Researcher: The target is General stress protein 26 from Bacillaceae: MMSTDLKSKITAMFSDHHIGTLATIRRDRPYSRFMLFFHEELTLFCATNEHTHKIEDIKTNPHVHILLGMEGGSWSSPYVEIEAEASFENNNDYKQKFWNEKLSEWIKSPDDPNYLLLKLTPTTIRYFEKAGAAAEVWEG

The starting nanobody, numbered sequentially along its chain, is: EVQLVESGGGLVQPGRSLTLSCAASGFTISGNYLGWYRQAPGKQRELVAAIIGRFTHYADSVKGRFTISRDNAKNSIYLQMNSLRPEDTALYYCAAFDDDRETQYWGQGTQVTVSS

Computed backbone of the complex, before any changes:
Amino acid sequence: MMSTDLKSKITAMFSDHHIGTLATIRRDRPYSRFMLFFHEELTLFCATNEHTHKIEDIKTNPHVHILLGMEGGSWSSPYVEIEAEASFENNNDYKQKFWNEKLSEWIKSPDDPNYLLLKLTPTTIRYFEKAGAAAEVWEG
Amino acid sequence: EVQLVESGGGLVQPGRSLTLSCAASGFTISGNYLGWYRQAPGKQRELVAAIIGRFTHYADSVKGRFTISRDNAKNSIYLQMNSLRPEDTALYYCAAFDDDRETQYWGQGTQVTVSS
Repeated sequence: MMSTDLKSKITAMFSDHHIGTLATIRRDRPYSRFMLFFHEELTLFCATNEHTHKIEDIKTNPHVHILLGMEGGSWSSPYVEIEAEASFENNNDYKQKFWNEKLSEWIKSPDDPNYLLLKLTPTTIRYFEKAGAAAEVWEG
Repeated sequence: EVQLVESGGGLVQPGRSLTLSCAASGFTISGNYLGWYRQAPGKQRELVAAIIGRFTHYADSVKGRFTISRDNAKNSIYLQMNSLRPEDTALYYCAAFDDDRETQYWGQGTQVTVSS
């Protein structure tokens, strides 16, 4: 129906917001942290270090949740809630594509042996025009 | 054992500048999400600025006026506030979020009051 318009709204959110939260499941409990997100179409990617607890969580349970939209104060800013499946992207072209000098504090180069690229494939995306609005839902 | 201590708040006239500092001890800020939040009387705490790595994000109300930065050698986080407005009056908190220790840390806050 309005999936092209909704896809455009979601893509704009992904382009405008790089910092969000990633929630993982560990022994049946949710854990979340702030992550840097990049995208290609509706697929999200995170550059991370392989020696973190989130990696073990994902190996055990790949179901994750993402919240993007960090605007505070007014409750008038749009945000997205994303249900996704996490996997590990081993393609070096993608690792090169998403690495940049702004990551150098914890990933020294695209060839860093600790550099791990997470691929986050959405199954459901809920777009909210503002707090209290009805969700506009995209299904994968 | 972990502490975040803000300083640099005060009373200033509209249009002036302040720099807030946040000294961290008991953990290393490098690689973590770091943020400045504020809470005005009767309002909810809101994000002002965030930084992870070299990526930054600002609330729309402060873009172009405020700058978040960090100095990893001093284990400190800063907020440069220019062109201050009465609406910026609030208690300002620094925060750090450890993504893999499942721990978040907050300072006690420093008051910024902007009035003529």

Modeller: All structures and effects of sequence changes here are inferred from computed models of the interface, not measured.

Researcher: What does F97L, in the binder's CDR3, do in the first round?

Modeller: It scores below the start, so F97 stays. Neither version is placed on the target with confidence, so contacts cannot explain why leucine fares worse.

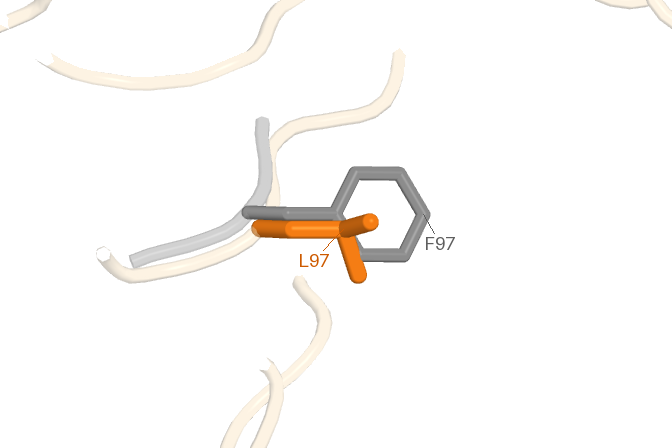
F97L, with the old binder laid onto the new pose, the old side chain gray and the new one orange; target residues, blue in close-ups, are too distant to appear. Here and below, any dashes link polar atoms that lie close in one sampled model; some don't hold up in repeat predictions, and the text doesn't count them.

Researcher: And H57E, in CDR2?

Modeller: It is predicted to bind better and becomes the running best. The binder now has a credible pose, with E57 against target H17 and I19 and hydrogen bonded to the backbone of target H18 and I19. A carboxylate suits backbone NH groups, which may outweigh the like charge of nearby target E71.

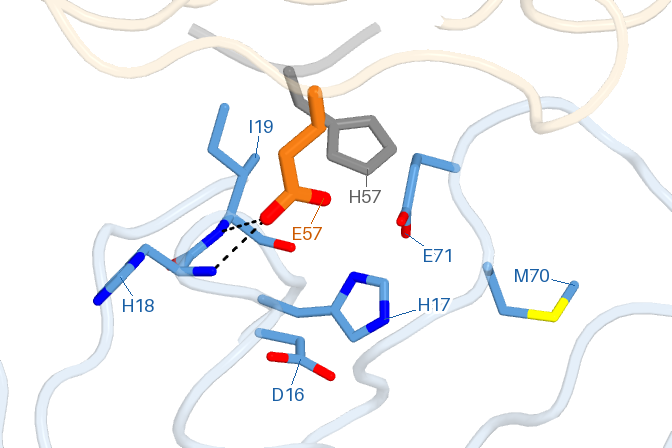
H57E with target D16, H17, H18, I19, M70 and E71.

Researcher: With E57 in place, what about A50S in CDR2?

Modeller: That is a far poorer predicted binder. A50 only grazes target I19, yet with serine the pose becomes uncertain. The site may be ill suited to a hydroxyl, but so faint a contact explains little.

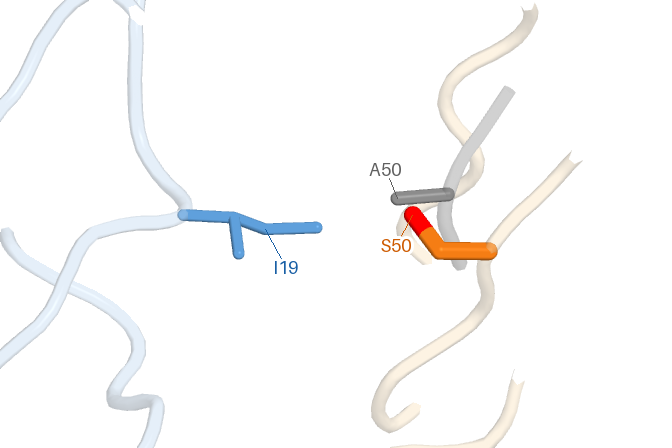
A50S beside target I19.

Researcher: How does S30K, in CDR1, fare?

Modeller: It scores far above the running best and is carried forward. Serine hardly reaches target E105, whereas lysine lies against it, plausibly helped by their opposite charges. The gain comes despite lost packing between binder L47 and target E71, and between binder D99 and target R33.

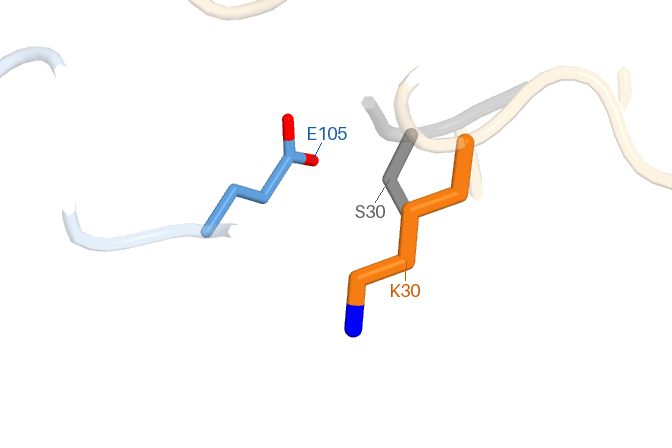
S30K beside target E105.

Researcher: What happens with Y33F, also in CDR1?

Modeller: It is expected to reduce affinity greatly. Both rings rest on target I19 and F34. Elsewhere a few packing contacts appear, but binder G31 loses its backbone hydrogen bond to target W106. The hydroxyl may help position the loop, though the ring's own contacts don't explain the drop.

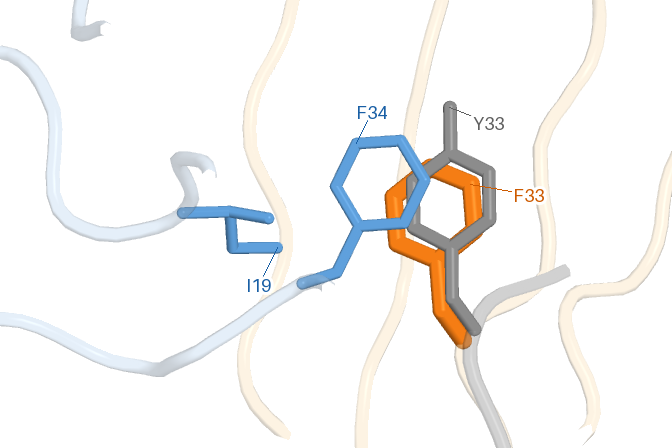
Y33F with target I19 and F34.

Researcher: And G31R, in the same loop?

Modeller: It is predicted to bind much more weakly. Glycine's backbone hydrogen bond to target W106 gives way to arginine packing on that residue, and binder F97 loses its hold on target R33. I infer that a bulky side chain here disturbs how the binder sits.

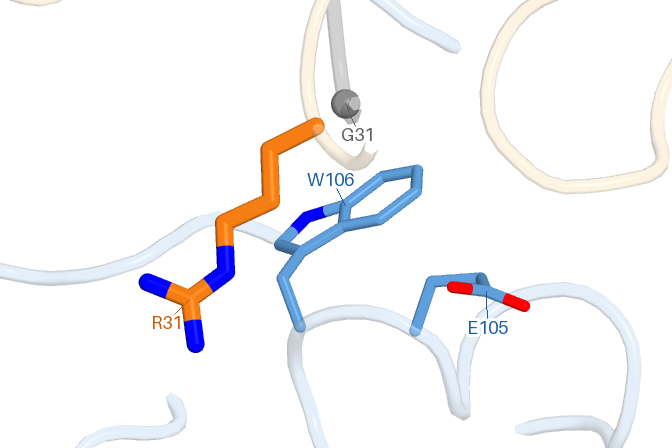
G31R with target E105 and W106.

Researcher: What about N32K/F97Y, spanning CDR1 and CDR3?

Modeller: The pair scores far below the running best. Beforehand, binder N32 has no consistent target partner and F97 lies on target R33 and F34. Afterwards there is no reliable pose, and either the added charge or the added hydroxyl could be responsible.

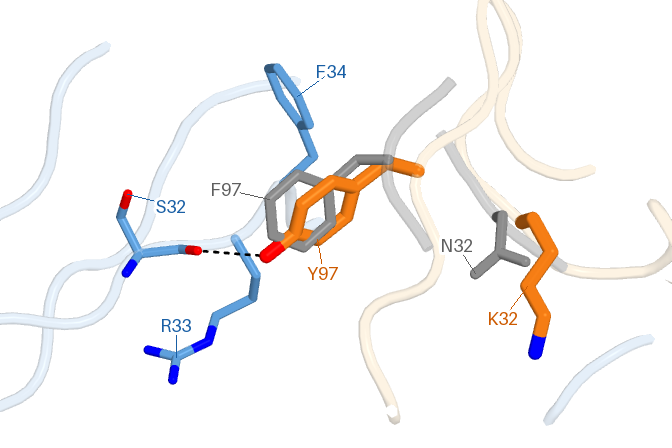
N32K/F97Y with target S32, R33 and F34.

Researcher: And F97M by itself?

Modeller: It is a much poorer predicted binder. Methionine still meets target R33 and F34, but two hydrogen bonds vanish, from binder G31 to target W106 and from binder N72 to target E105. Since leucine also fares worse, phenylalanine's flat ring probably fits this arginine and aromatic pair better than a flexible chain does.

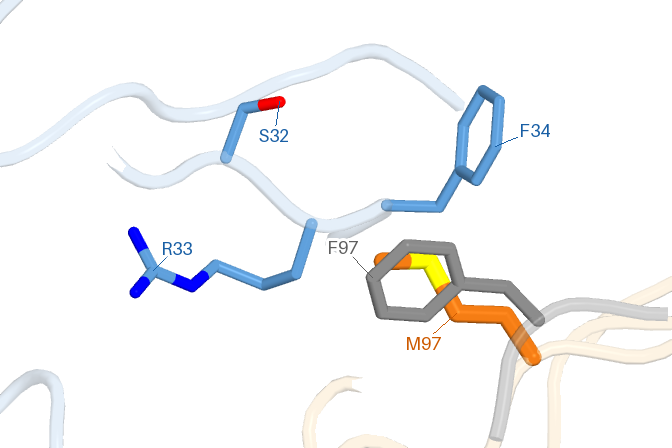
F97M with target S32, R33 and F34.

Researcher: How does the round with Y33T/F55I, in CDR1 and CDR2, turn out?

Modeller: That design is predicted to bind far worse. In the running best, Y33 covers target I19 and F34, while F55 sits among target H18, L36, F38 and K102. With both rings replaced by smaller branched side chains, no dependable pose remains. Lost aromatic surface is a likely cause, but the two effects can't be separated.

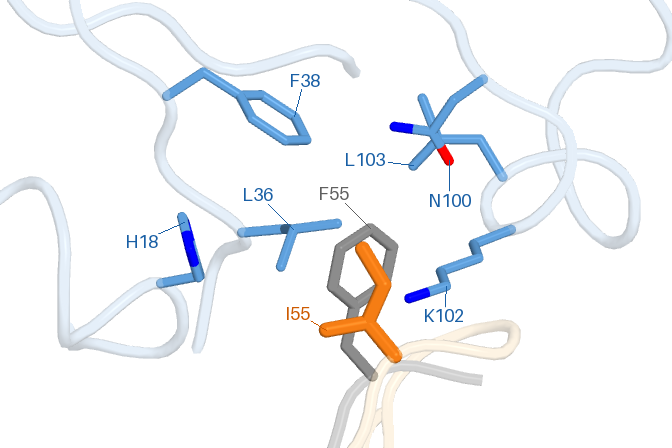
F55I with target H18, L36, F38, N100, K102 and L103.

Researcher: What about F55Y/E102Q, in CDR2 and CDR3?

Modeller: It scores about level with the running best and is not kept. Y55 retains the ring's packing and adds a hydrogen bond to target N100. Binder E102 has salt bridges to target R26 and R33 and touches target H53, whereas neutral Q102 just leans on target Y31. A gain and a loss may cancel, or both may be small.

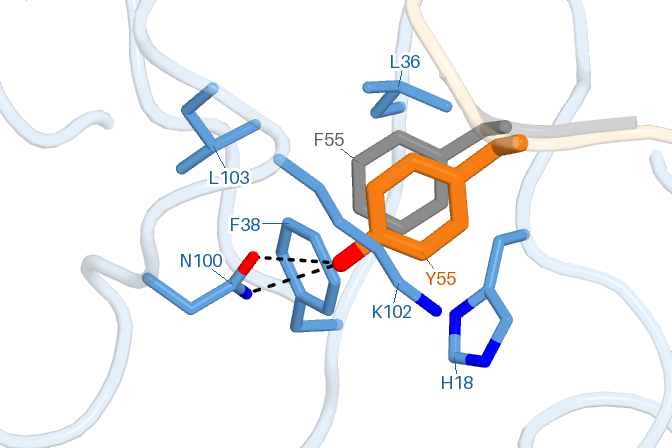
F55Y with target H18, L36, F38, N100, K102 and L103.

Researcher: What does I52L do in CDR2?

Modeller: It is expected to enhance affinity and joins the running best. Leucine keeps isoleucine's contacts with target I19, F34, L36 and W106 and also reaches M35. Moving the branch point outward seems to fit this hydrophobic patch better. Other contacts shift too: binder F55 gains target I19, while binder E57 loses its bond to that residue's backbone.

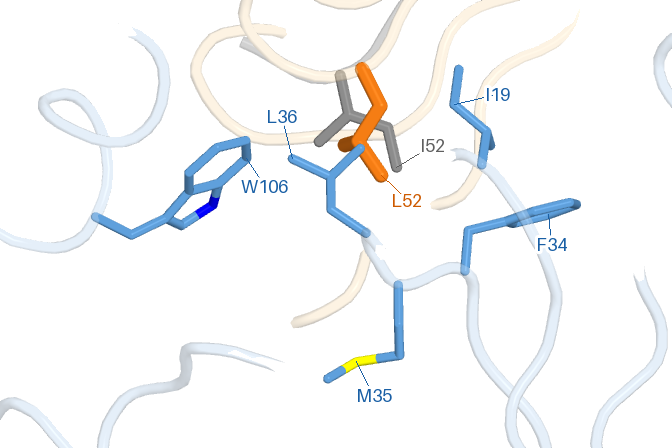
I52L with target I19, F34, M35, L36 and W106.

Researcher: And R54G/F55Y, both in CDR2?

Modeller: This design is predicted to bind more tightly, and both changes are kept. Where R54 rests against target K102, G54 forms a hydrogen bond with it, backbone to backbone. Y55 bonds to target N100 and keeps the ring's packing except on I19. Binder G31 now bonds to target E105 instead of W106. Both changes could contribute, and this round cannot divide the credit.

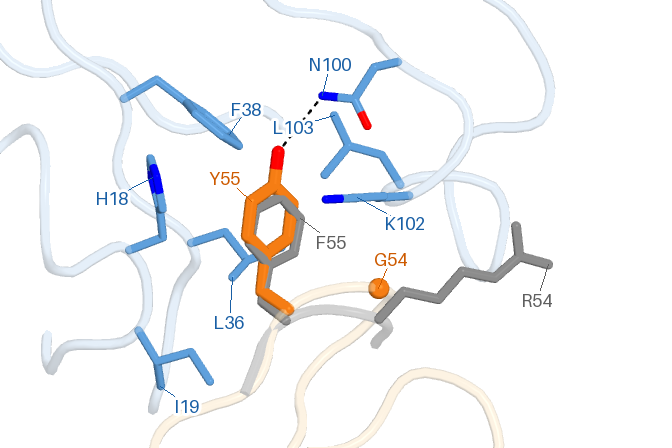
R54G/F55Y with target H18, I19, L36, F38, N100, K102 and L103.

Researcher: On that background, how does G31Y in CDR1 do?

Modeller: It scores below the running best. Tyrosine lies against target W106, but the backbone bond to target E105 goes. Binder D99 gains a salt bridge to target R33, while binder F97 loses contact with that arginine and binder E57 loses its bond to target H18. As with G31R, bulk here seems to unsettle distant contacts.

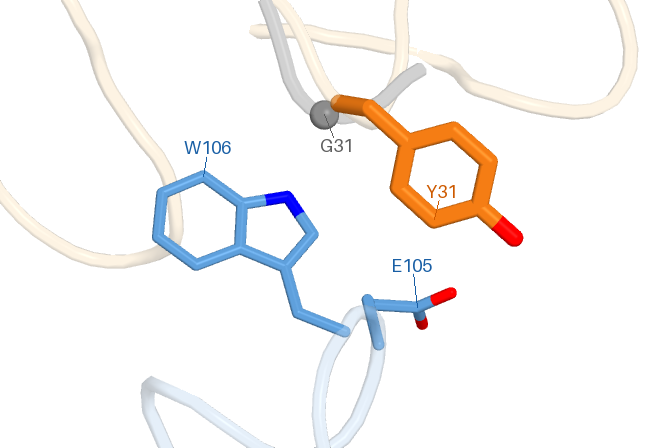
G31Y with target E105 and W106.

Researcher: What comes of I51V/Y55N, in CDR2?

Modeller: The pair is expected to reduce affinity. Either residue at binder position 51 only brushes target I19. N55 touches target I19 and L36, giving up tyrosine's contacts with H18, F38 and K102 and its bond to N100. The missing ring is the likelier cause, though it isn't isolated.

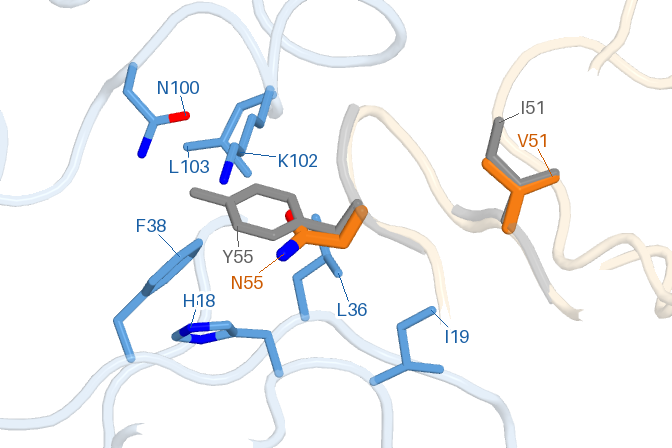
I51V/Y55N with target H18, I19, L36, F38, N100, K102 and L103.

Researcher: And G54S, in that loop?

Modeller: It is predicted to bind worse. Serine touches target K102 but lacks glycine's backbone bond to it, and the return of binder G31's bond to target W106 does not compensate. Glycine may permit a backbone shape that even a small side chain disfavors.

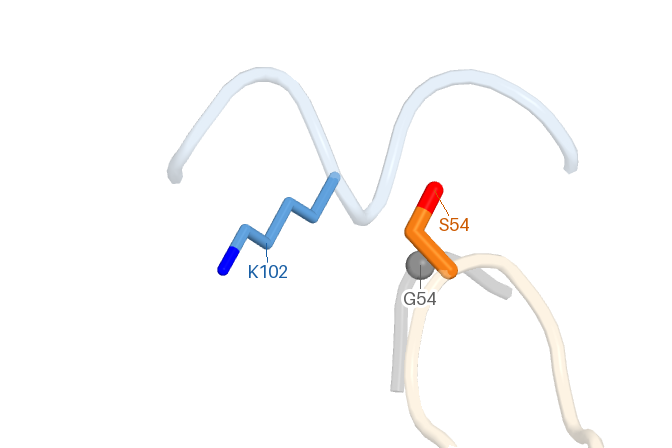
G54S beside target K102.

Researcher: What about N32Q/Q104F, in CDR1 and CDR3?

Modeller: Predicted binding is essentially unchanged, and the running best stays. Neither amide at binder position 32 has a lasting target contact. F104 settles against target F34, which Q104 scarcely reaches, but the extra packing brings no evident benefit in this pair.

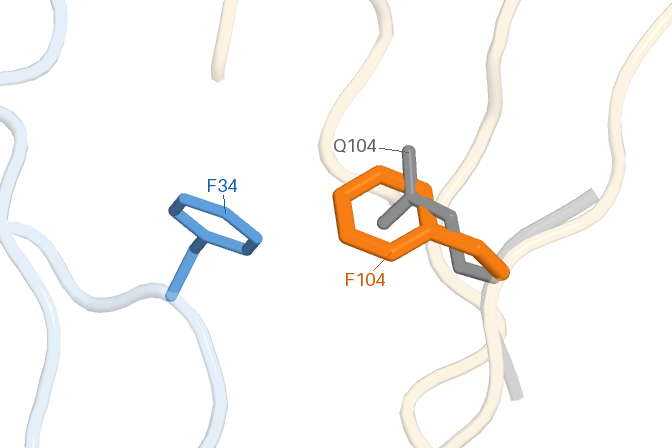
Q104F beside target F34.

Researcher: How does G54L, in CDR2, compare with the running best?

Modeller: It is a poorer predicted binder. Leucine contacts target K102 without the backbone bond, although binder G31 regains target W106 and binder Q44 meets target W75. Arginine, serine and leucine all lack that bond to K102, which suggests that having no side chain is what helps here.

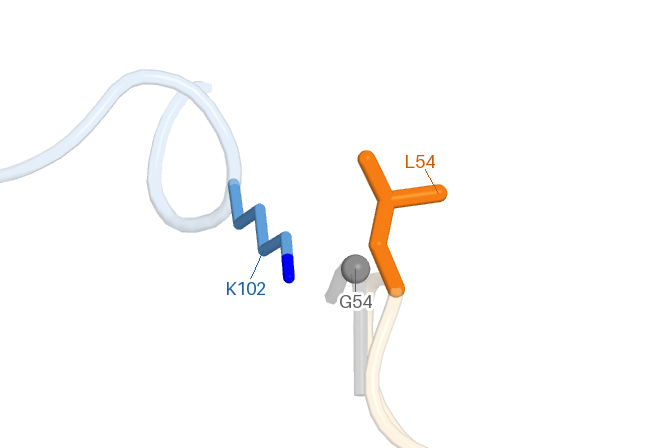
G54L beside target K102.

Researcher: And its neighbor, Y55L?

Modeller: It is predicted to bind more weakly. Leucine keeps target H18, L36 and K102 and adds I19, but loses the F38 contact and the N100 hydrogen bond. Hydrophobicity alone seems insufficient without the ring's reach.

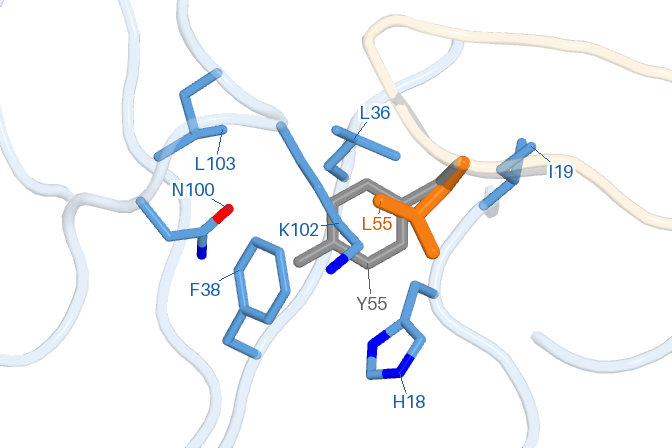
Y55L with target H18, I19, L36, F38, N100, K102 and L103.

Researcher: Which design ranks highest overall?

Modeller: The one carrying S30K/I52L/R54G/F55Y/H57E, which scores far above the start and has a confidently predicted interface: EVQLVESGGGLVQPGRSLTLSCAASGFTIKGNYLGWYRQAPGKQRELVAAILGGYTEYADSVKGRFTISRDNAKNSIYLQMNSLRPEDTALYYCAAFDDDRETQYWGQGTQVTVSS

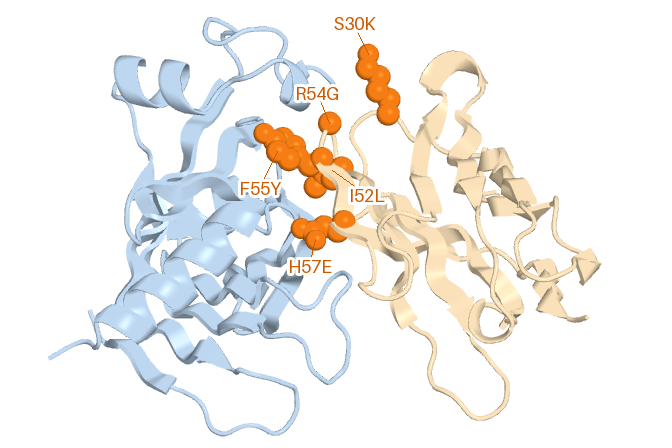
The whole final complex, with the target pale blue, the binder pale orange and side chains that differ from the start as orange spheres.

Researcher: So what does this target want from a binder?

Modeller: The predictions favor close hydrophobic cover of target I19, F34, M35, L36, F38 and W106. The binder supplies it with leucine at 52, tyrosine at 33, phenylalanine at 97 and an aromatic ring at 55, where tyrosine also bonds to target N100.

Around that core, they favor lysine at binder position 30 beside target E105, glutamate at 57 against target H17 and the H18 backbone, and glycines at 31 and 54 whose backbones hydrogen bond to the target. The modelled interface also has salt bridges from binder R70 to target E105, binder D99 to target K54, and binder E102 to target R26 and R33, though no single change tests their worth.

They disfavor bulk at binder position 31, side chains at 54, serine at 50, removing the hydroxyl at 33, and non-aromatic residues at 55 or 97. Added packing is not enough by itself, particularly where it displaces a backbone hydrogen bond.